Biochemist: How does a binder cover a helical surface where greasy methionine and leucine side chains lie among charged and polar ones? The target is a signal recognition particle protein from Rhizobium sp. 60-20.

Its sequence is: MVILTVGMLGISTPCLAKDSGNLAMQLGRTLAAEQICDLTFDPDAIANFIKKNVPENDMEFSDLVSGSTVLTQSGAQSMSASSKVAFCTQEERVAHSLGFIK

The starting minibinder, 92 residues long, is: SKNQEIKNLLKEAEKKVLEFEESVKSGFAKRFIRAKRKMLKLYAEDDKYDEEDKRNIRMILEFIFMALKVYGNEEINKKVIKVIDKLLKALQ

Predicted structure:
Amino acid sequence: MVILTVGMLGISTPCLAKDSGNLAMQLGRTLAAEQICDLTFDPDAIANFIKKNVPENDMEFSDLVSGSTVLTQSGAQSMSASSKVAFCTQEERVAHSLGFIK
Amino acid sequence: SKNQEIKNLLKEAEKKVLEFEESVKSGFAKRFIRAKRKMLKLYAEDDKYDEEDKRNIRMILEFIFMALKVYGNEEINKKVIKVIDKLLKALQ
Repeated sequence: MVILTVGMLGISTPCLAKDSGNLAMQLGRTLAAEQICDLTFDPDAIANFIKKNVPENDMEFSDLVSGSTVLTQSGAQSMSASSKVAFCTQEERVAHSLGFIK
Repeated sequence: SKNQEIKNLLKEAEKKVLEFEESVKSGFAKRFIRAKRKMLKLYAEDDKYDEEDKRNIRMILEFIFMALKVYGNEEINKKVIKVIDKLLKALQ
């Protein structure tokens, strides 16, 4: 009668809280690189990545990504040229790895 | 041990970040800071920290530092930066 799908959700919840928070920070930092590093990301690739990796109703994830993006963009205003090169080199590699760019 | 030192500093960091969270009036900023505090609390419950954990903890601390620059104040910044510096040294 009662079908318990709670086990699937329960298994995901503790690991997902750390994993989704870490993912949101990583994603926000990489999305900030689009503007900072003058890159062009594929919006469909970004949307598909989020759909695959984030529960549909997780409003906290969206806020974390937005906050991480905005804070990274703000921090870039004081970035030295050498720091910007290092940041952009790393984030371009991450964006490739995530499929946001070719 | 190094792991116990990291754990103790994570607990201290969580407490100081809670003071930061409480000082912030913006609902969006407060939710962001709360999320970072909760992540520190989750890591503080672990007993061992591998290199991936350390990398992720460092990223959390970097975002807290950036949030202090935008939403902090002199009193809160002194408290939180002090514990962040200790924790970053322990993470090496």

Structural biologist: It meets that surface mainly with its second and third helices. Every structure and outcome here is computed, and none comes from an assay. Each design is compared with the baseline, the best one so far.

Biochemist: Binder Ala35, in helix 2, rests against target Leu64. Is predicted binding up, down or flat after p.Ala35Phe?

Structural biologist: Sharply down. No reliable bound arrangement emerges, so I can only infer that a space suited to a methyl group cannot take a phenyl ring.

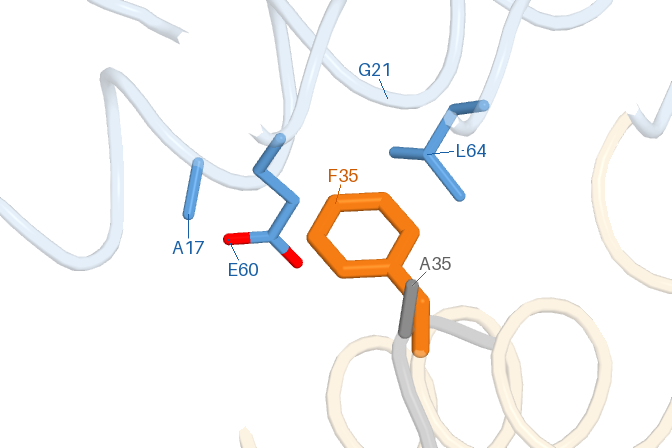
The p.Ala35Phe replacement, with the old side chain gray, the new one orange, and target Ala17, Gly21, Glu60 and Leu64 blue. Dashes in these pictures mark polar contacts in a single prediction; only those that persist from model to model count as bonds in the text.

Biochemist: Binder Arg34 in helix 2 and Phe65 in helix 3 make no lasting target contact. Is binding lost with p.Arg34Lys/p.Phe65Val?

Structural biologist: Yes, predicted binding declines. Neither new residue engages the target, so the contacts don't explain it, and neither replacement can be singled out.

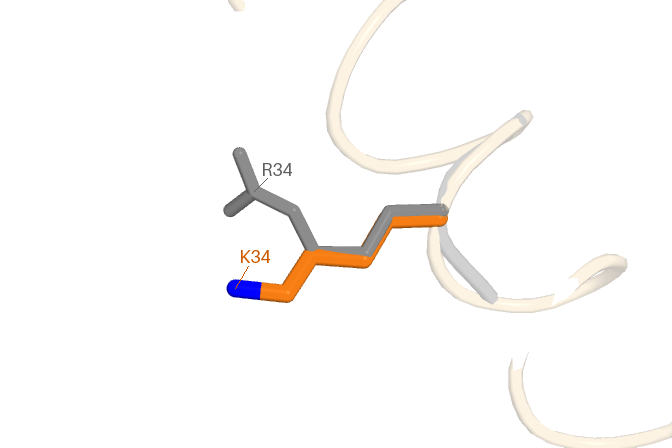
The p.Arg34Lys replacement, with no target residue near enough to draw.

Biochemist: Binder Lys36, in helix 2, leans on target Met25. Does p.Lys36Arg gain or lose affinity?

Structural biologist: It loses predicted affinity. Arginine keeps that contact and hydrogen-bonds to target Ser68, but binder Phe32 comes away from target Leu64. The new bond may not repay the cost of fitting a bulkier charged group beside nonpolar residues.

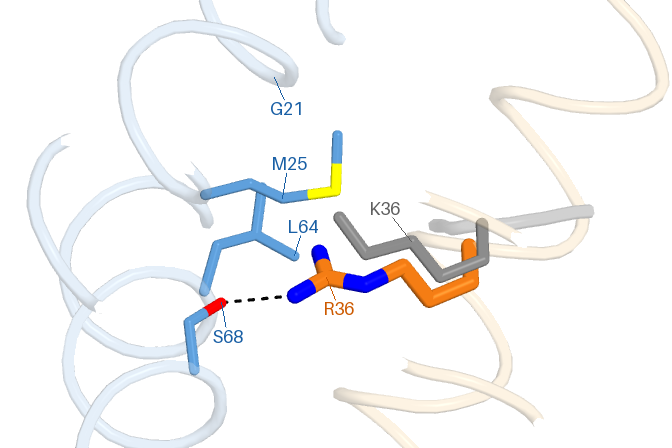
The p.Lys36Arg replacement beside target Gly21, Met25, Leu64 and Ser68.

Biochemist: Binder Ser1 has no regular target partner, while Ile60 in helix 3 touches target Met25. Does p.Ser1Asp/p.Ile60Val undermine the baseline?

Structural biologist: No, it keeps pace in the prediction. Valine still reaches Met25, so isoleucine's extra carbon seems dispensable. The starting design remains the baseline.

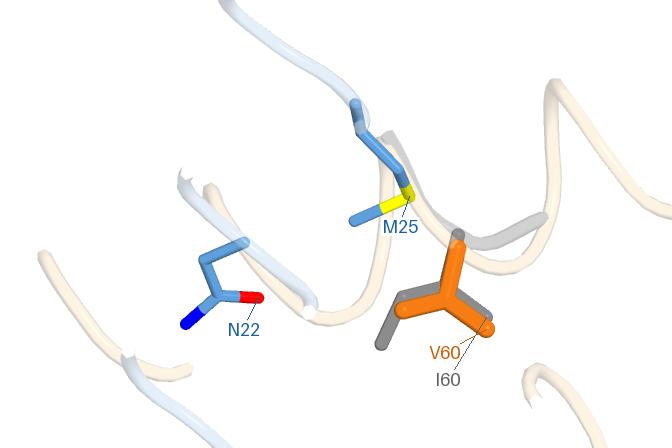
The p.Ile60Val replacement beside target Asn22 and Met25.

Biochemist: Binder Phe28, in helix 2, lies across target Asp63, Ser66 and Gly67. Which way does binding move with p.Phe28Tyr?

Structural biologist: Down, as modelled, and the binder's placement becomes uncertain. Perhaps the added hydroxyl crowds the target helix or sheds water without finding a partner.

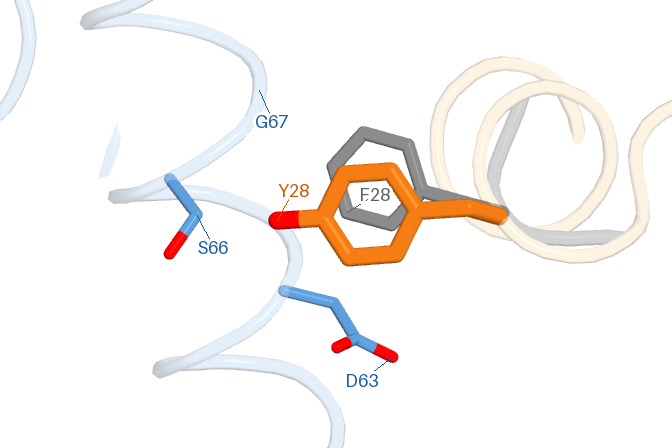
The p.Phe28Tyr replacement beside target Asp63, Ser66 and Gly67.

Biochemist: Binder Tyr43 in helix 2 touches target Lys18 and hydrogen-bonds to Asn22, while binder Met66 in helix 3 meets target Leu71. Is binding lost with p.Tyr43Trp/p.Met66Ala?

Structural biologist: Yes, predicted binding falls steeply, leaving no trustworthy complex. Tryptophan lacks the hydroxyl and alanine lacks methionine's reach, so either or both could be responsible.

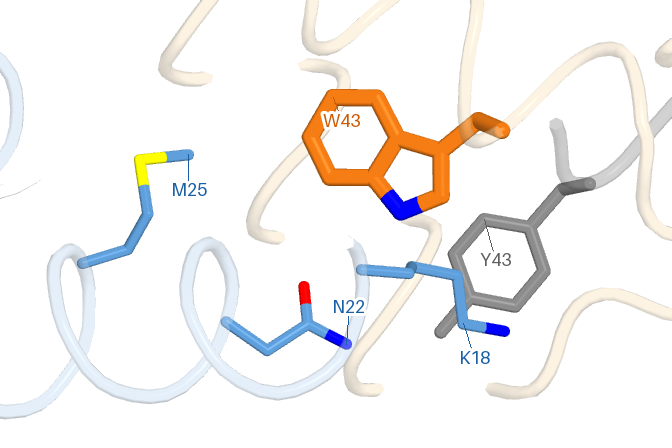
The p.Tyr43Trp replacement beside target Lys18, Asn22 and Met25.

Biochemist: Binder Phe32, in helix 2, covers target Leu64, Gly67 and Leu71, whereas binder Ser1 is unengaged. Does p.Ser1Asp/p.Phe32Tyr gain or lose affinity?

Structural biologist: It gains predicted affinity, and both replacements enter the baseline. Tyrosine preserves the ring's contacts and adds packing and a hydrogen bond with target Ser68. That is a plausible cause, since binder Asp1 finds no steady partner, but neither replacement is tested alone.

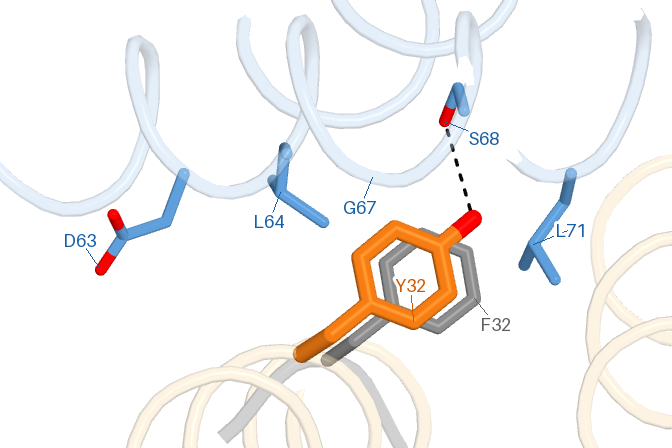
The p.Phe32Tyr replacement beside target Asp63, Leu64, Gly67, Ser68 and Leu71.

Biochemist: Binder Met39, in helix 2, nestles against target Gly21, Asn22 and Met25. Does p.Met39Gln undermine the new baseline?

Structural biologist: Yes, severely, by prediction, and no dependable binding mode remains. Glutamine is about as long as methionine, which suggests that the trouble is burying a polar amide.

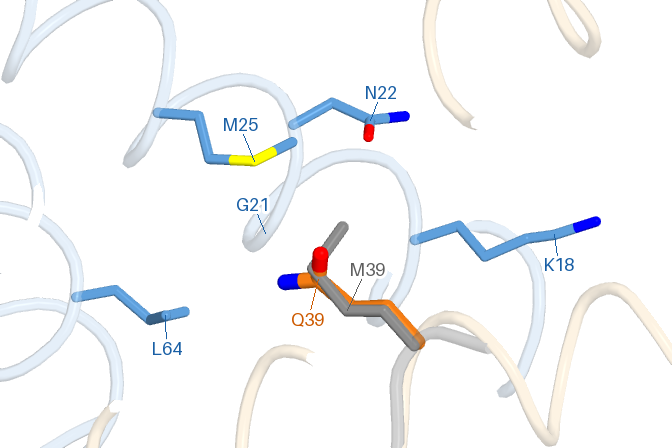
The p.Met39Gln variant overlaid on the earlier design's pose, with target Lys18, Gly21, Asn22, Met25 and Leu64.

Biochemist: Binder Glu22, in helix 1, has no persistent target contact. Paired with that methionine replacement, as p.Glu22Gln/p.Met39Gln, is binding up, down or flat?

Structural biologist: Far down in the prediction, again without a credible complex. Removing the charge in helix 1 evidently doesn't compensate for losing methionine.

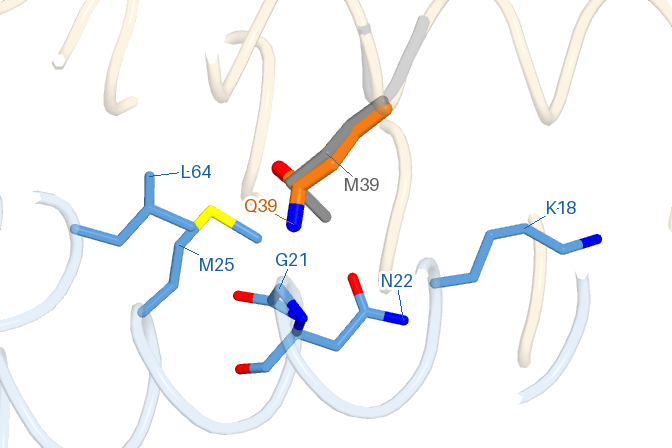
The p.Met39Gln replacement, with this variant overlaid on the earlier pose, beside target Lys18, Gly21, Asn22, Met25 and Leu64.

Biochemist: Binder Asn56, in helix 3, sits against target Asn22. Does p.Asn56Ser cost any binding?

Structural biologist: Yes, computed binding declines. Serine hydrogen-bonds to Asn22 but gives up the packing. Since water competes for such bonds, the larger side chain's fit may be worth more.

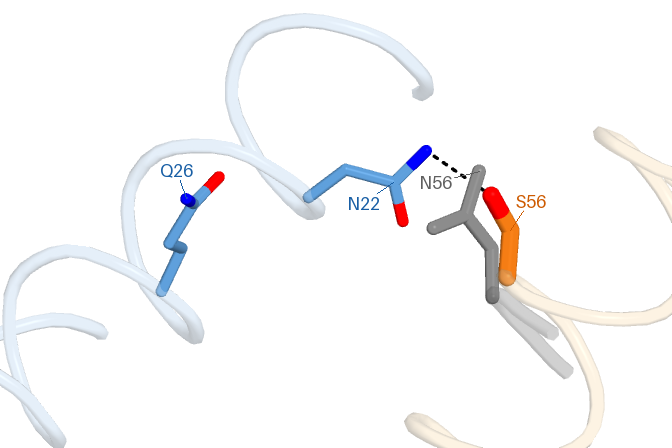
The p.Asn56Ser replacement beside target Asn22 and Gln26.

Biochemist: Binder Tyr71, in helix 3, only grazes target Leu71, and binder Met39 lies over target Gly21, Asn22 and Met25. Does p.Met39Gln/p.Tyr71Trp gain or lose affinity?

Structural biologist: It loses a great deal of predicted affinity, with no well-defined placement. The glutamine does that by itself, so this says little about tryptophan.

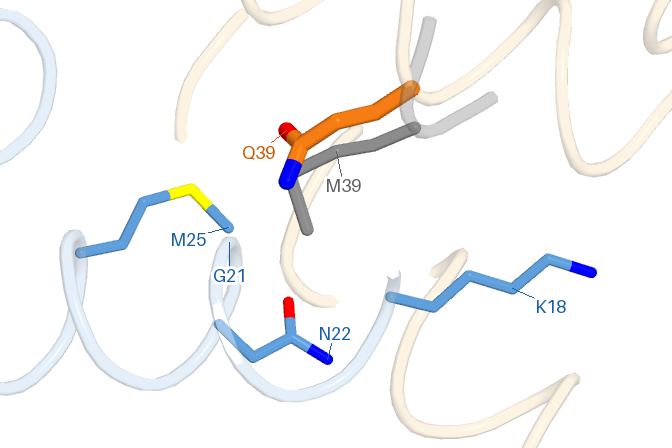
The p.Met39Gln replacement beside target Lys18, Gly21, Asn22 and Met25.

Biochemist: Binder Met59, in helix 3, presses on target Met25. Does p.Met59Asp undermine what the baseline does well?

Structural biologist: Yes, modelled binding is far weaker, and the docking is uncertain. Target Arg29 is nearby, but a short carboxylate probably cannot stand in for a flexible nonpolar chain against methionine. Aspartate also tends to destabilize helices.

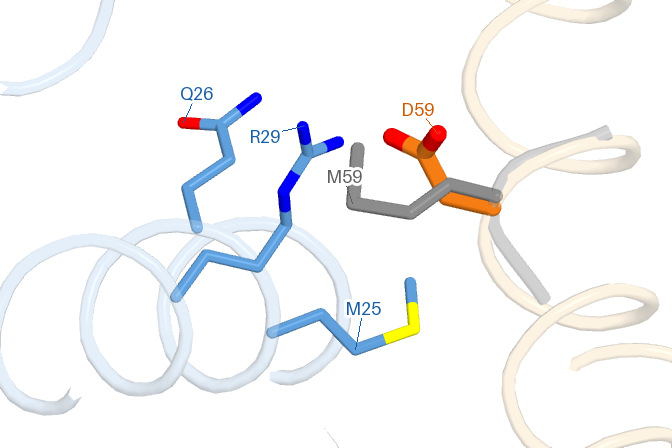
The p.Met59Asp variant overlaid on the earlier pose, with target Met25, Gln26 and Arg29.

Biochemist: Back to binder Tyr71 and its glancing contact with target Leu71. Up, down or flat for p.Tyr71Trp alone?

Structural biologist: Predicted binding is far down, with no convincing bound structure. So slight a contact doesn't explain that, though the larger ring might disturb the binder's own packing.

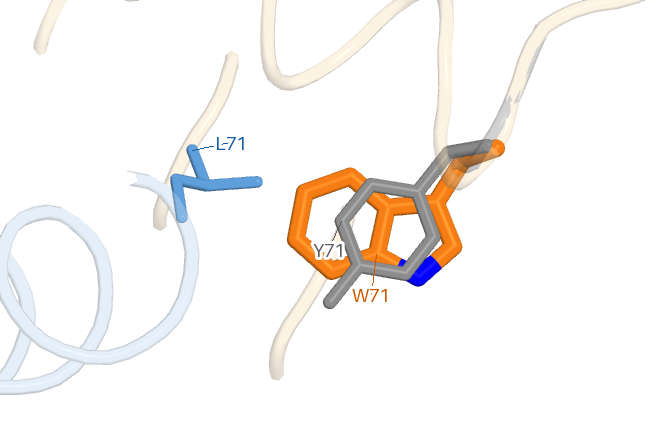
The p.Tyr71Trp variant overlaid on the earlier pose, with target Leu71.

Biochemist: Binder Phe63, in helix 3, spans target Met25, Arg29, Ser68 and Leu71. Is binding lost with p.Phe63Asn?

Structural biologist: Yes, it is predicted to drop heavily, and the new contacts can't be assigned. The ring bridges two helical stretches of the target, which a small polar amide presumably cannot do.

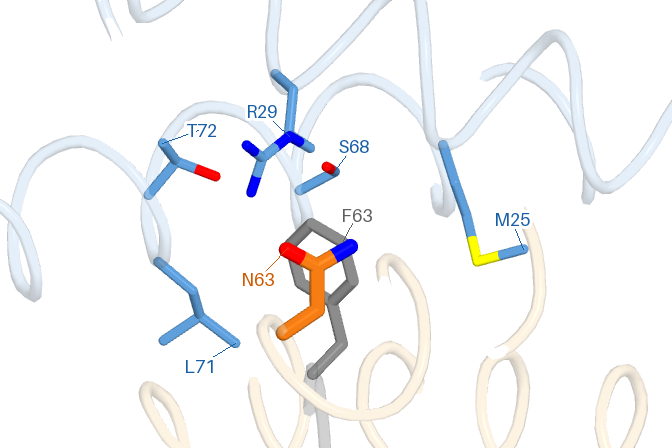
The p.Phe63Asn replacement beside target Met25, Arg29, Ser68, Leu71 and Thr72.

Biochemist: Binder Lys36 still leans on target Met25. Does p.Lys36Leu gain or lose affinity?

Structural biologist: It gains greatly in predicted affinity and becomes the baseline. Leucine settles against target Leu64 instead. Elsewhere, binder Arg31, Met39 and Met59 add packing with target Asp63, Lys18 and Asn22, respectively, while binder Met39 leaves target Met25 and binder Phe63 leaves target Leu71. With arginine worse than lysine and leucine much better, I infer that this spot prefers an uncharged, nonpolar side chain.

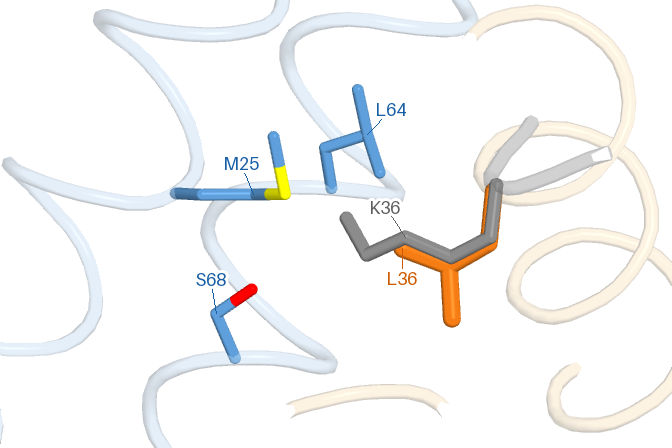
The p.Lys36Leu replacement beside target Met25, Leu64 and Ser68.

Biochemist: In helix 2, binder Arg31 touches and forms a salt bridge with target Asp63. Binder Tyr32 covers target Leu64, Gly67, Ser68 and Leu71, hydrogen-bonding to the serine. Does p.Arg31Tyr/p.Tyr32Trp undermine the baseline?

Structural biologist: Yes, predicted binding is much weaker. Tyr31 still touches Asp63, without the salt bridge. Trp32 meets target Asp63, Gly67 and Leu71 but abandons Leu64 and Ser68. Binder Phe63 regains target Leu71, while binder Val70 loses it and binder Phe28 loses target Gly67. Giving up two polar links may explain the drop, but their shares can't be separated.

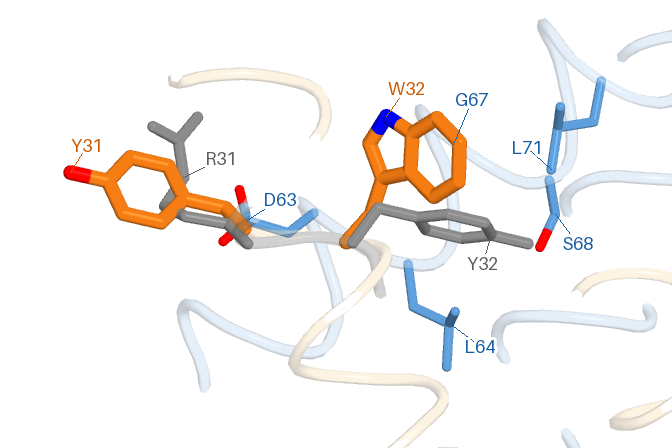
The p.Arg31Tyr/p.Tyr32Trp replacements beside target Asp63, Leu64, Gly67, Ser68 and Leu71.

Biochemist: Binder Lys38, in helix 2, lies against target Glu60 and pairs with its charge. Is binding up, down or flat after p.Lys38Tyr?

Structural biologist: Flat, as computed, so lysine stays. Tyrosine contacts target Leu16 instead, and binder Met39 recovers target Met25. The added packing may offset the missing salt bridge.

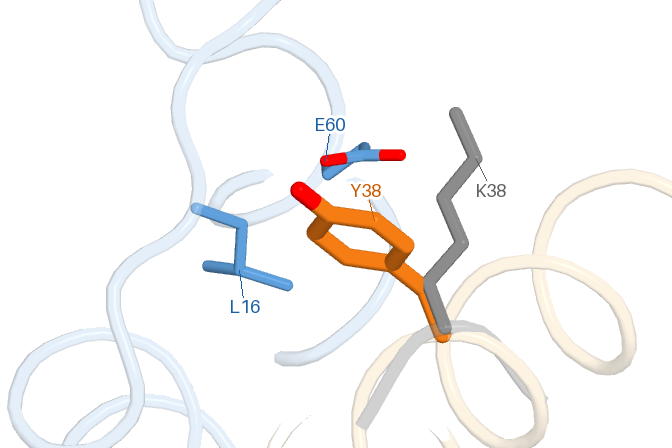
The p.Lys38Tyr replacement beside target Leu16 and Glu60.

Biochemist: Binder Asp46, in a loop, forms a salt bridge with target Lys18. Is binding lost with p.Asp46Ser?

Structural biologist: No, predicted binding is preserved, and the baseline is unchanged. Serine only brushes Lys18, so the bridge seems to add little, as is common for ion pairs exposed to water.

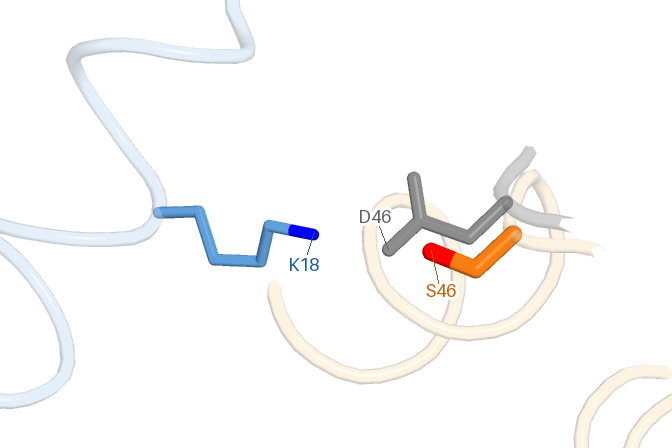
The p.Asp46Ser replacement beside target Lys18.

Biochemist: Which design comes out best overall?

Structural biologist: The one carrying p.Ser1Asp/p.Phe32Tyr/p.Lys36Leu. It is predicted to bind far better than the start, with a confidently modelled interface.

Its sequence is: DKNQEIKNLLKEAEKKVLEFEESVKSGFAKRYIRALRKMLKLYAEDDKYDEEDKRNIRMILEFIFMALKVYGNEEINKKVIKVIDKLLKALQ

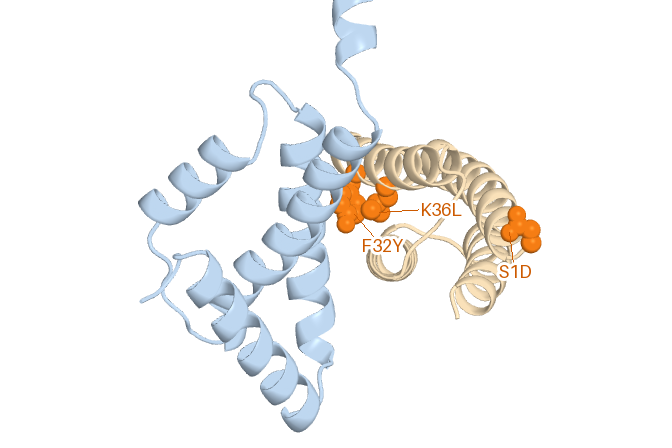
The whole final complex, with the target pale blue, the binder pale orange, and side chains that differ from the start as orange spheres.

Biochemist: So what does this target want from a binder?

Structural biologist: The predictions favor a closely fitted, largely nonpolar face over target Met25, Leu64, Gly67 and Leu71. On the binder, that means a small residue at 35, leucine at 36, methionines at 39 and 59, and phenylalanines at 28 and 63. Position 60 appears to accept isoleucine or valine.

They also favor keeping binder Tyr32, Arg31 and Tyr43 for polar links to target Ser68, Asp63 and Asn22, respectively, and binder Met66 against target Leu71, although that evidence comes from paired replacements. At binder position 56, asparagine fares better than serine. The salt bridges from binder Lys38 and Asp46 each look replaceable.

The things to avoid are charges or amides in the nonpolar center, extra bulk at binder positions 35 and 71, and a hydroxyl on the ring at 28. A new hydrogen bond is not enough by itself: here it accompanies better predicted binding only where the existing packing survives.